The target was an anaerobic benzoate catabolism transcriptional regulator, or possibly a single domain of it. The site was a largely helical surface with adjoining loops, where hydrophobic side chains lay among charged and polar ones. The binder was a nanobody, numbered here sequentially rather than by an antibody scheme.

Target sequence: MQYRNVNIGAKVRWIRKQKRMSQREFAEHIGISKSYLGDIELNRKKHFTDTLNNLCKKLNMTIDELISIDENGEI

Starting nanobody: EVQLVESGGGLVQPGGSLRLSCAASGFTLLGADLAWYRQAPGKGRELVAGIPLFVPNKYADSVKGRFTISRDNAKNTLYLQMNSLRPEDTAVYYCAAQGLFSGSDDGFSHWGQGTLVTVSS

Co-folded model of the target and the binder:
């Protein structure tokens, strides 16, 4: 299943900003390069199911939980 | 305003089960660090189970295999399923959440008022 109509990058950025982390700090926690995280946040990477599943595991959440984030919502 | 409200406590016989609920309002549980703590009479507050960001769920050794922490994001509710209850599980159970601004503070910033669980024959 493709998630081409979901702004995954904005939701990932929302989580990072709520934890007040730089891209470097956040990338270190989830075990990816800072450059790759930057590409994710700017939607420069296709969000294939396998890639999205791995990202969600690293965040300790499900795909449904990640896509449910309202990145424009108040905390 | 932020509120956490626990429910589901009560009196149960050893070997029984209870499901505790913690309803959140004023913030979303999604992305927060979440936990259940308990405090038995005359003892300190101890961690029972947690849903941290970045790492797998955590359980106190005394409850592993018997208790399950979970959340329902649609209902903005945290749960603790407690099976095979023992008299030593008797305590006031508290849910706790660290708000999504808590990256610089490792302590939990929001606590419920607690729900009493009594395990007795």
């Amino acid at each position: 299943m493709q998630y081409r109509n979901v702004n995954i990058g904005a939701k990932v950025r929302w989580i990072r900003k709520q934890k007040r982390m730089s891209q470097r700090e956040f990338a270190e926690h989830i075990g990816i390069s800072k450059s790759y995280l930057g590409d994710i946040e700017l939607n420069r990477k296709k969000h294939f199911t396998d890639t999205l599943n791995n990202l969600c595991k690293k965040l300790n959440m499900t795909i449904d939980e990640l896509i449910s984030i309202d990145e424009n919502g108040e905390i | 305003e932020v509120q956490l409200v626990e429910s589901g406590g009560g009196l149960v016989q050893p070997g029984g089960s209870l499901r505790l609920s913690c309803a959140a309002s004023g913030f979303t549980l999604l992305g927060a660090d979440l936990a259940w703590y308990r405090q038995a009479p005359g003892k300190g507050r101890e961690l029972v189970a947690g849903i941290p960001l970045f790492v797998p769920n955590k359980y106190a050794d005394s409850v592993k295999g018997r208790f399950t922490i979970s959340r329902d994001n649609a209902k903005n509710t945290l749960y603790l399923q407690m099976n095979s209850l023992r008299p030593e599980d008797t305590a006031v159970y508290y849910c706790a959440a660290q708000g999504l601004f808590s990256g610089s503070d490792d302590g939990f910033s929001h606590w419920g008022q607690g729900t009493l669980v009594t395990v007795s024959s």

All structures and binding effects described here were computed, and none was measured experimentally.

In the starting model, CDR1 residues Thr28, Leu30 and Asp33 met target Trp14, a Met61/Glu65/Ile69 patch and Lys19, respectively. CDR2 supplied the hydrophobic Leu53 and Phe54, flanked by hydrogen bonds to target Asn60. Framework Arg71 and Asn73 engaged target Glu65, and CDR3 lay against target Gln18 and Ile75. Each variant was compared with its parent sequence, the best design up to that point.

## Variant 1

D33Y+N57S+F101I weakened predicted binding. In the parent, binder Asp33 formed a salt bridge with target Lys19, Asn57 hydrogen-bonded to target Asn60, and Phe101 rested on target Ile75. The variant could not be placed reliably, but losing the charge, shortening the polar side chain or removing the ring could each have contributed.

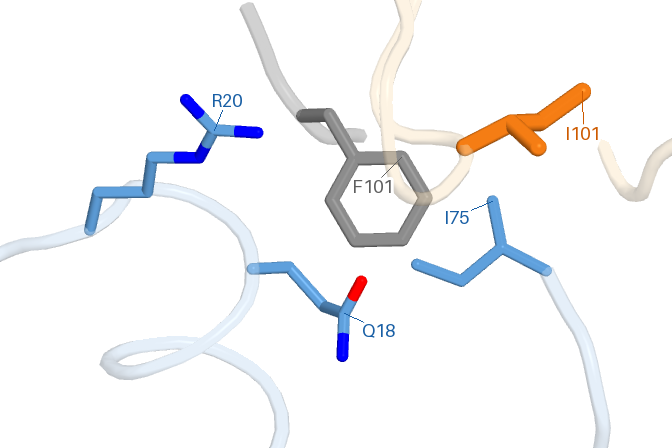
F101I overlaid on the parent pose near target Gln18, Arg20 and Ile75, with the old side chain gray, the new one orange and target residues blue. Here and below, any dashes link polar atoms that lie close in one sampled model; the description keeps to bonds found in a majority of the models.

## Variant 2

Predicted affinity was lower with P56N+L100Y+S102D. Binder Leu100 had lain against target Gln18 and Ile75, while Pro56 and Ser102 only grazed target Asn60 and Lys19, respectively. No dependable pose emerged, though replacing the conformationally restricted proline may have loosened CDR2.

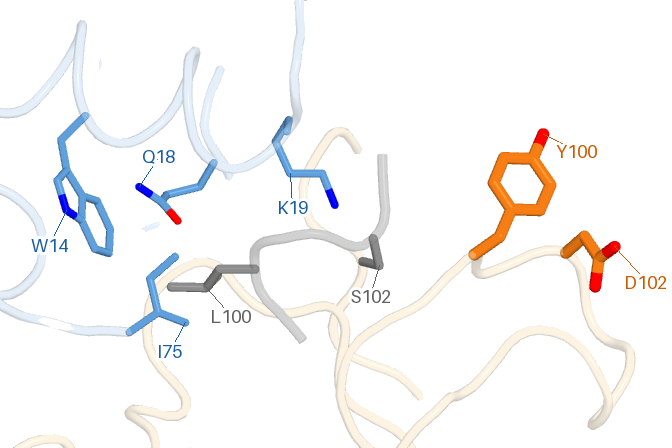
L100Y and S102D overlaid on the parent pose, with target Trp14, Gln18, Lys19 and Ile75.

## Variant 3

L100P alone left predicted binding about the same and was not adopted. The proline's contacts were uncertain, but the result suggested that packing against target Gln18 and Ile75 by this CDR3 leucine was dispensable or replaceable.

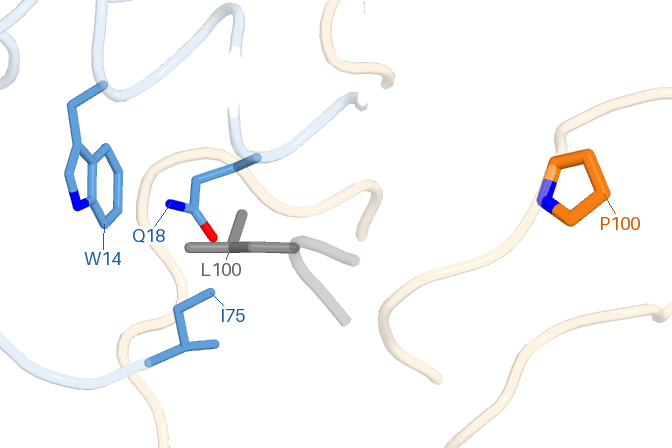
L100P overlaid on the parent pose, with target Trp14, Gln18 and Ile75.

## Variant 4

The F54L+L100F+S104W variant was less likely to bind, by the model. Binder Phe54 had nestled against target Met21, Phe26, His29 and Ile30, a mostly hydrophobic patch that leucine might fill less completely. The variant's placement was unresolved, and added CDR3 bulk, at Leu100 or at Ser104, which had lacked a consistent target partner, could also have mattered.

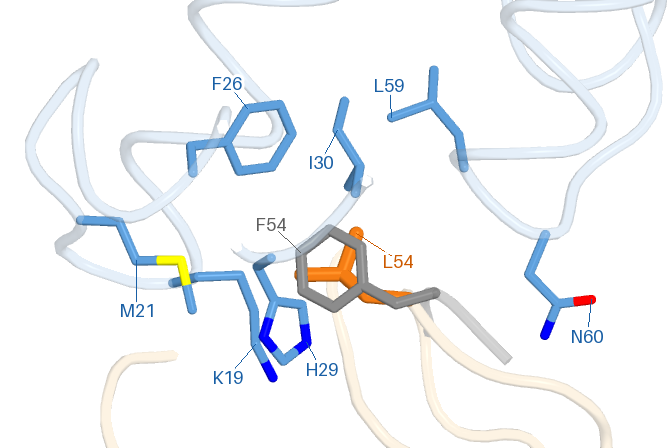
F54L beside target Met21, Phe26, His29 and Ile30.

## Variant 5

F54R+P56L+L100Y had a negative predicted effect. No reliable complex was obtained, but a charged arginine would plausibly be costly to bury in the patch that binder Phe54 had occupied. Its effect could not be separated from the replacement of binder Pro56 and Leu100.

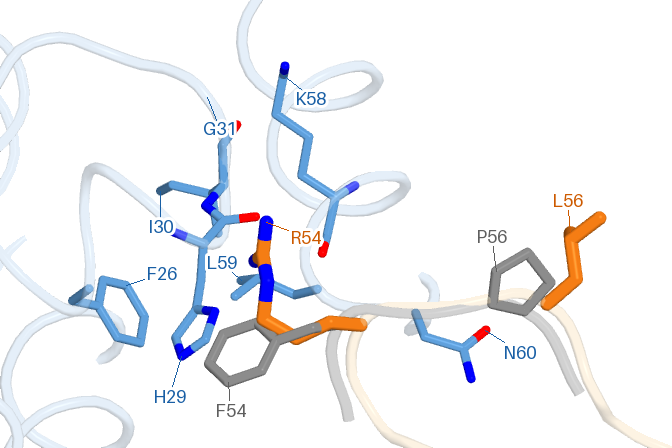
F54R and P56L overlaid on the parent pose, with target Phe26, His29, Ile30 and Asn60.

## Variant 6

With F54L+L100R, predicted binding was weaker. The mutations removed the ring facing target Phe26 and put a charge where leucine had met target Gln18 and Ile75. The new contacts were undetermined. The earlier tolerance of L100P pointed toward position 54, although arginine need not behave like proline.

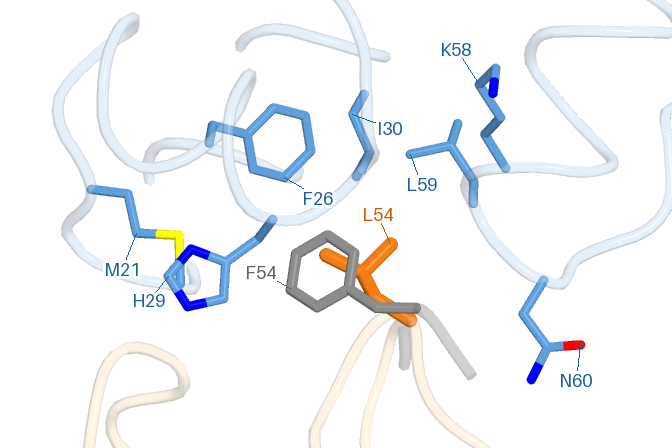
F54L with target Met21, Phe26, His29, Ile30 and Leu59.

## Variant 7

S102G made no appreciable difference to predicted affinity, and the parent sequence was kept. This CDR3 serine had only brushed target Lys19, and glycine made no persistent contact, suggesting that the hydroxyl contributed little.

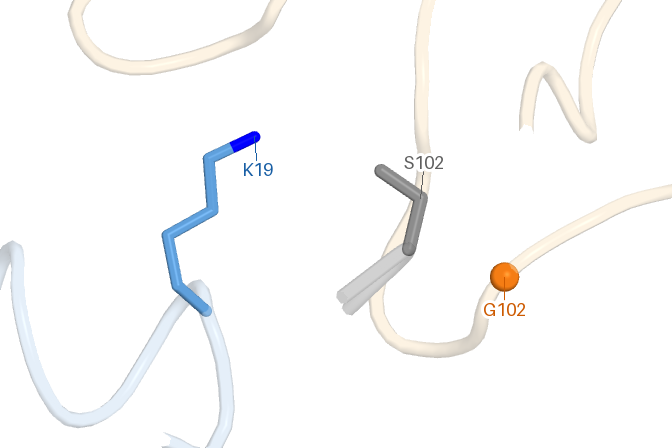
S102G near target Lys19.

## Variant 8

P56Q lowered predicted affinity. Binder Pro56 had made only marginal contact with target Asn60, and the glutamine could not be positioned with confidence, so contacts did not explain the loss. Proline may instead have shaped CDR2 so that neighboring Val55 and Asn57 could hydrogen-bond to that asparagine.

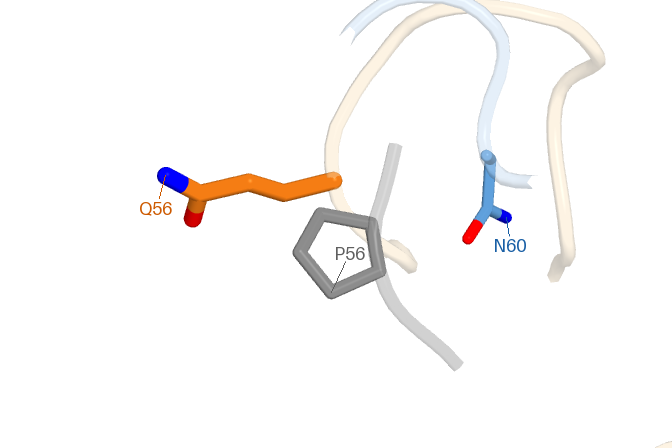
P56Q near target Asn60.

## Variant 9

The predicted effect of D33E was negative. Glutamate preserved the charge with which binder Asp33 had paired with target Lys19, but added a methylene. Although the new geometry was uncertain, the result suggested that this CDR1 salt bridge depended on side-chain length as well as charge.

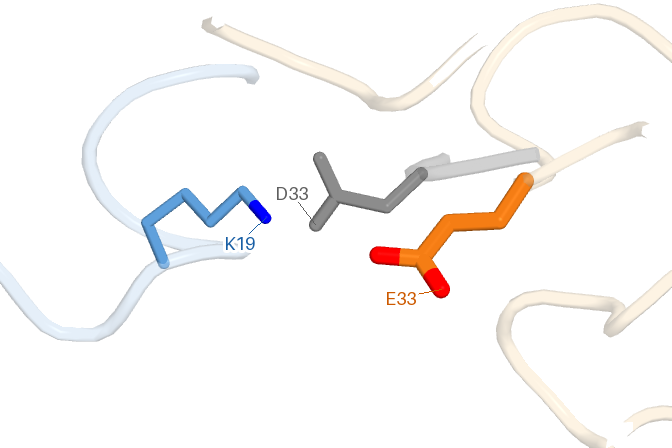
D33E near target Lys19.

## Variant 10

I51H made the nanobody less likely to bind, by the model. Binder Ile51 had scarcely reached target Asn60, and the variant gave no trustworthy pose. This position commonly faces into the antibody fold, so a polar ring may have disturbed the support beneath CDR2.

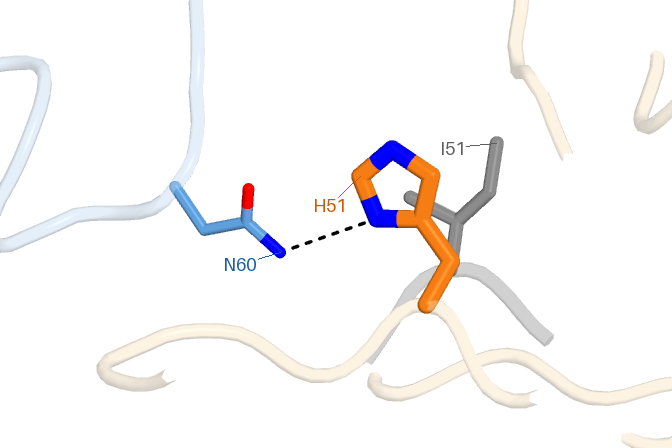
I51H near target Asn60.

## Variant 11

T28F+F54Q+S104Y gave weaker predicted binding, leaving the starting design as the parent sequence. Binder Thr28 had leaned on target Trp14, whereas binder Ser104 had no regular partner. No clear binding mode emerged. Polar glutamine was probably a poor substitute for the ring at position 54, but either new aromatic residue could also have interfered.

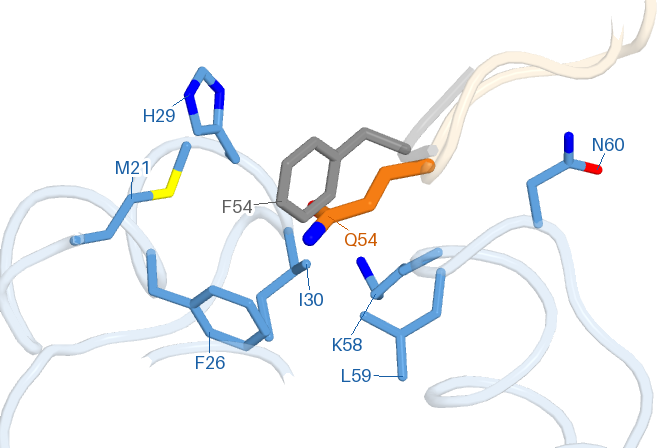
F54Q overlaid on the parent pose, with target Met21, Phe26, His29 and Ile30.

## Variant 12

P52E+L100P+S102G gave stronger predicted binding and became the parent sequence. Binder Glu52 kept the backbone hydrogen bond to target Asn60. Pro100 still met target Gln18, no longer reached Ile75, and gained a backbone hydrogen bond to target Arg20, while binder Gly102 had no lasting contact.

Elsewhere, binder Leu53 gained packing against target Leu59, and binder Phe54 formed a main-chain hydrogen bond with that same residue. Framework Asn73 lost its contacts with target Glu65. L100P and S102G had each been neutral alone, so the gain could have come from P52E or from the combination, perhaps by reseating CDR2.

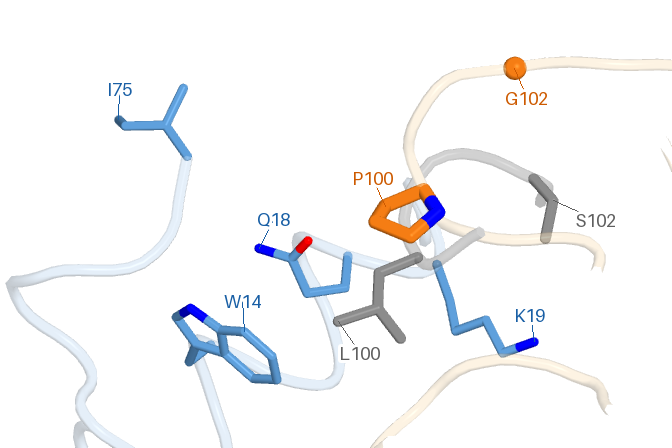
L100P and S102G with target Trp14, Gln18, Lys19 and Ile75.

## Variant 13

Predicted affinity was far lower with L30Y+L53Q+F54Y. Binder Leu30 had covered target Met61, Glu65 and Ile69, Leu53 had met target Ile15, Lys19 and Leu59, and Phe54 had occupied the patch around target Phe26. The variant had no well-defined pose. Every mutation added polarity at a packing position, and the tyrosines also added bulk, so both desolvation and crowding were plausible causes.

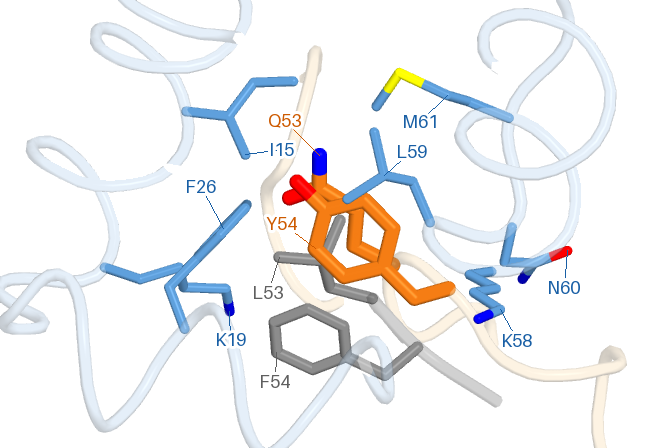
F54Y and L53Q overlaid on the parent pose, with target Ile15, Lys19, Phe26 and Leu59.

## Variant 14

E52R had a positive predicted effect and was carried forward. Like proline and glutamate before it, this CDR2 arginine bonded to target Asn60 through its backbone, while the bond from binder Pro100 to target Arg20 disappeared. The contacts therefore did not explain the gain, which may have reflected loop conformation or longer-range electrostatics.

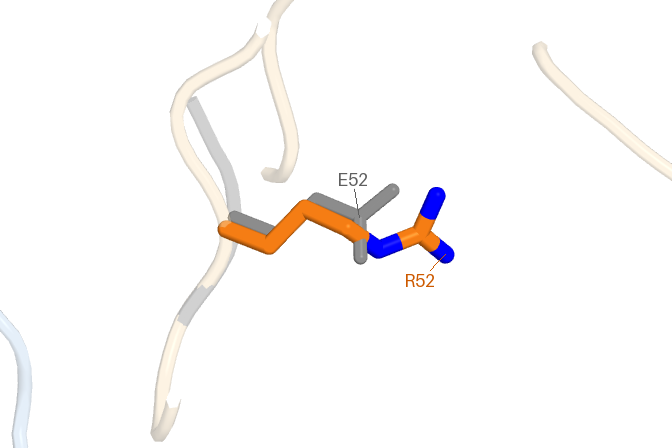
E52R, with no target residue close enough to be drawn.

## Variant 15

L53F+F101R made the nanobody far more likely to bind, by the model, and both mutations entered the parent sequence. Binder Phe53 retained leucine's packing against target Ile15 and Lys19 but contacted Met61 in place of Leu59. In CDR3, Phe101 had rested against target Arg20, which Arg101 only skimmed. Binder Pro100 regained its hydrogen bond to Arg20, and framework Asn73 gained one to the backbone of target Ser68.

A broad ring could suit the nonpolar surface offered by isoleucine, methionine and the aliphatic stem of lysine. However, neither mutation was tested alone.

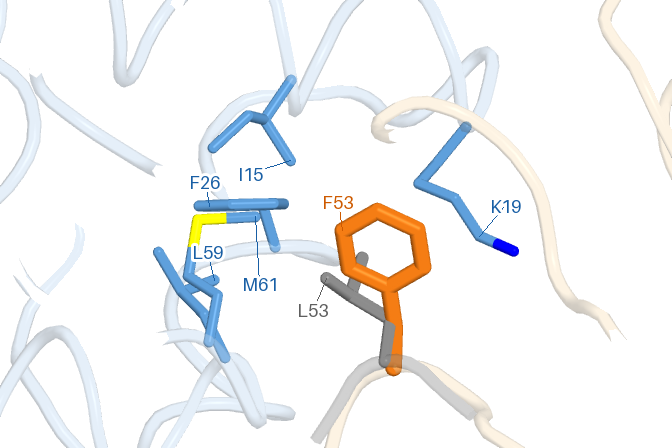
L53F with target Ile15, Lys19, Phe26, Leu59 and Met61.

## Variant 16

Predicted binding was much weaker after F53L+N57P. The first mutation withdrew the ring from target Ile15, Lys19 and Met61. The second replaced a hydrogen-bonding partner of target Asn60 with proline, which cannot donate such a bond and restricts the backbone. No credible pose was found, and either change could have been responsible.

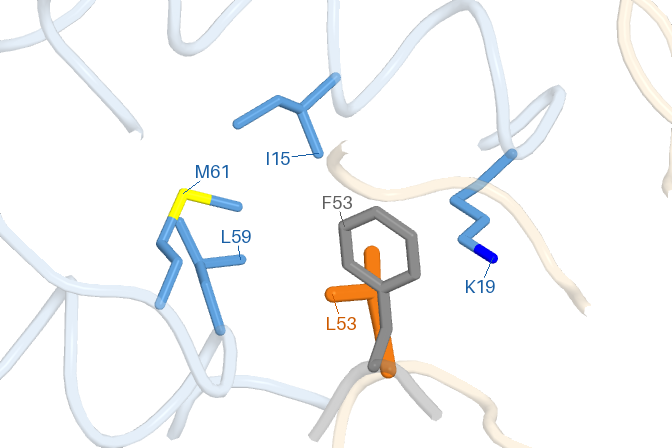
F53L with target Ile15, Lys19, Leu59 and Met61.

## Variant 17

T28S+F54L+N57T sharply lowered predicted affinity. In the parent, binder Thr28 touched target Trp14, Asn57 bonded to target Asn60, and Phe54 combined its hydrophobic packing with a main-chain bond to target Lys58. The new arrangement was uncertain, but each replacement had a shorter reach and may have loosened the corresponding contact.

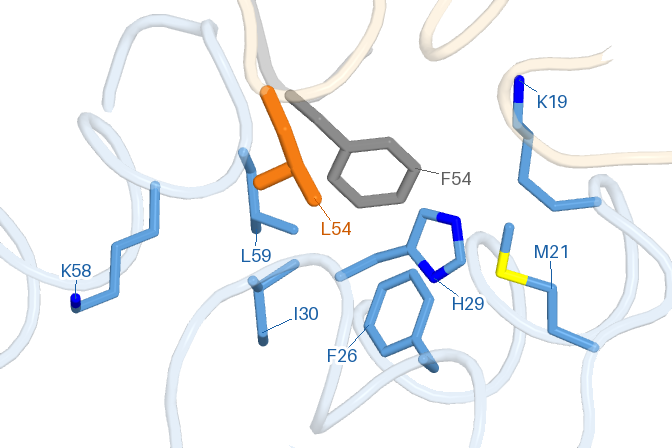
F54L with target Met21, Phe26, His29, Ile30 and Lys58.

## The final design and its interface

Variant 15 was the best design overall, differing from the start by P52R+L53F+L100P+F101R+S102G. Its predicted binding was far stronger than that of the starting nanobody, and its interface was modelled with moderate confidence.

Final nanobody: EVQLVESGGGLVQPGGSLRLSCAASGFTLLGADLAWYRQAPGKGRELVAGIRFFVPNKYADSVKGRFTISRDNAKNTLYLQMNSLRPEDTAVYYCAAQGPRGGSDDGFSHWGQGTLVTVSS

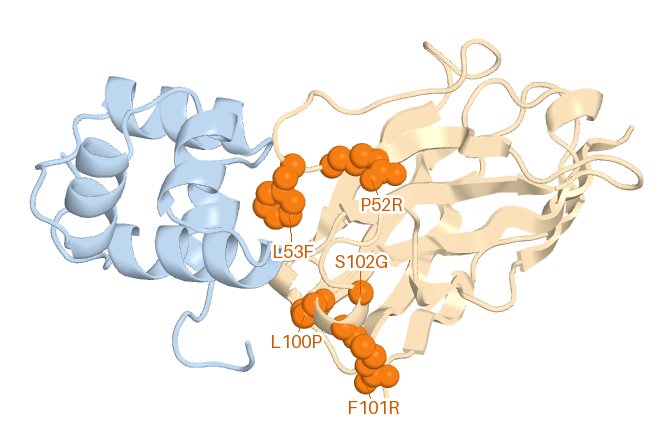
The final complex, with the target pale blue, the binder pale orange and side chains that differ from the start shown as orange spheres.

The predictions favored an interface centered on adjacent aromatic residues in CDR2: Phe53 against target Ile15, Lys19 and Met61, and Phe54 against target Met21, Phe26, His29 and Ile30. Beside them, binder Asn57 and the backbones of Arg52 and Val55 hydrogen-bonded to target Asn60. Single mutations supported arginine over glutamate at binder position 52, retention of Ile51 and Pro56, and the short acidic Asp33 opposite target Lys19.

Binder Thr28 and the hydrophobic Leu30 provided further packing, and framework Arg71 and Asn73 made polar contacts with target Glu65 and Ser68, respectively, although none was tested individually. CDR3 appeared more tolerant, accepting Gly102 and Pro100, whose backbone bonded to target Arg20.

The predictions disfavored lengthening or neutralizing Asp33, adding polarity at the hydrophobic packing positions, and replacing Phe54 or Asn57. Every variant that altered either of those last two binder residues had weaker predicted binding, although each also carried other mutations.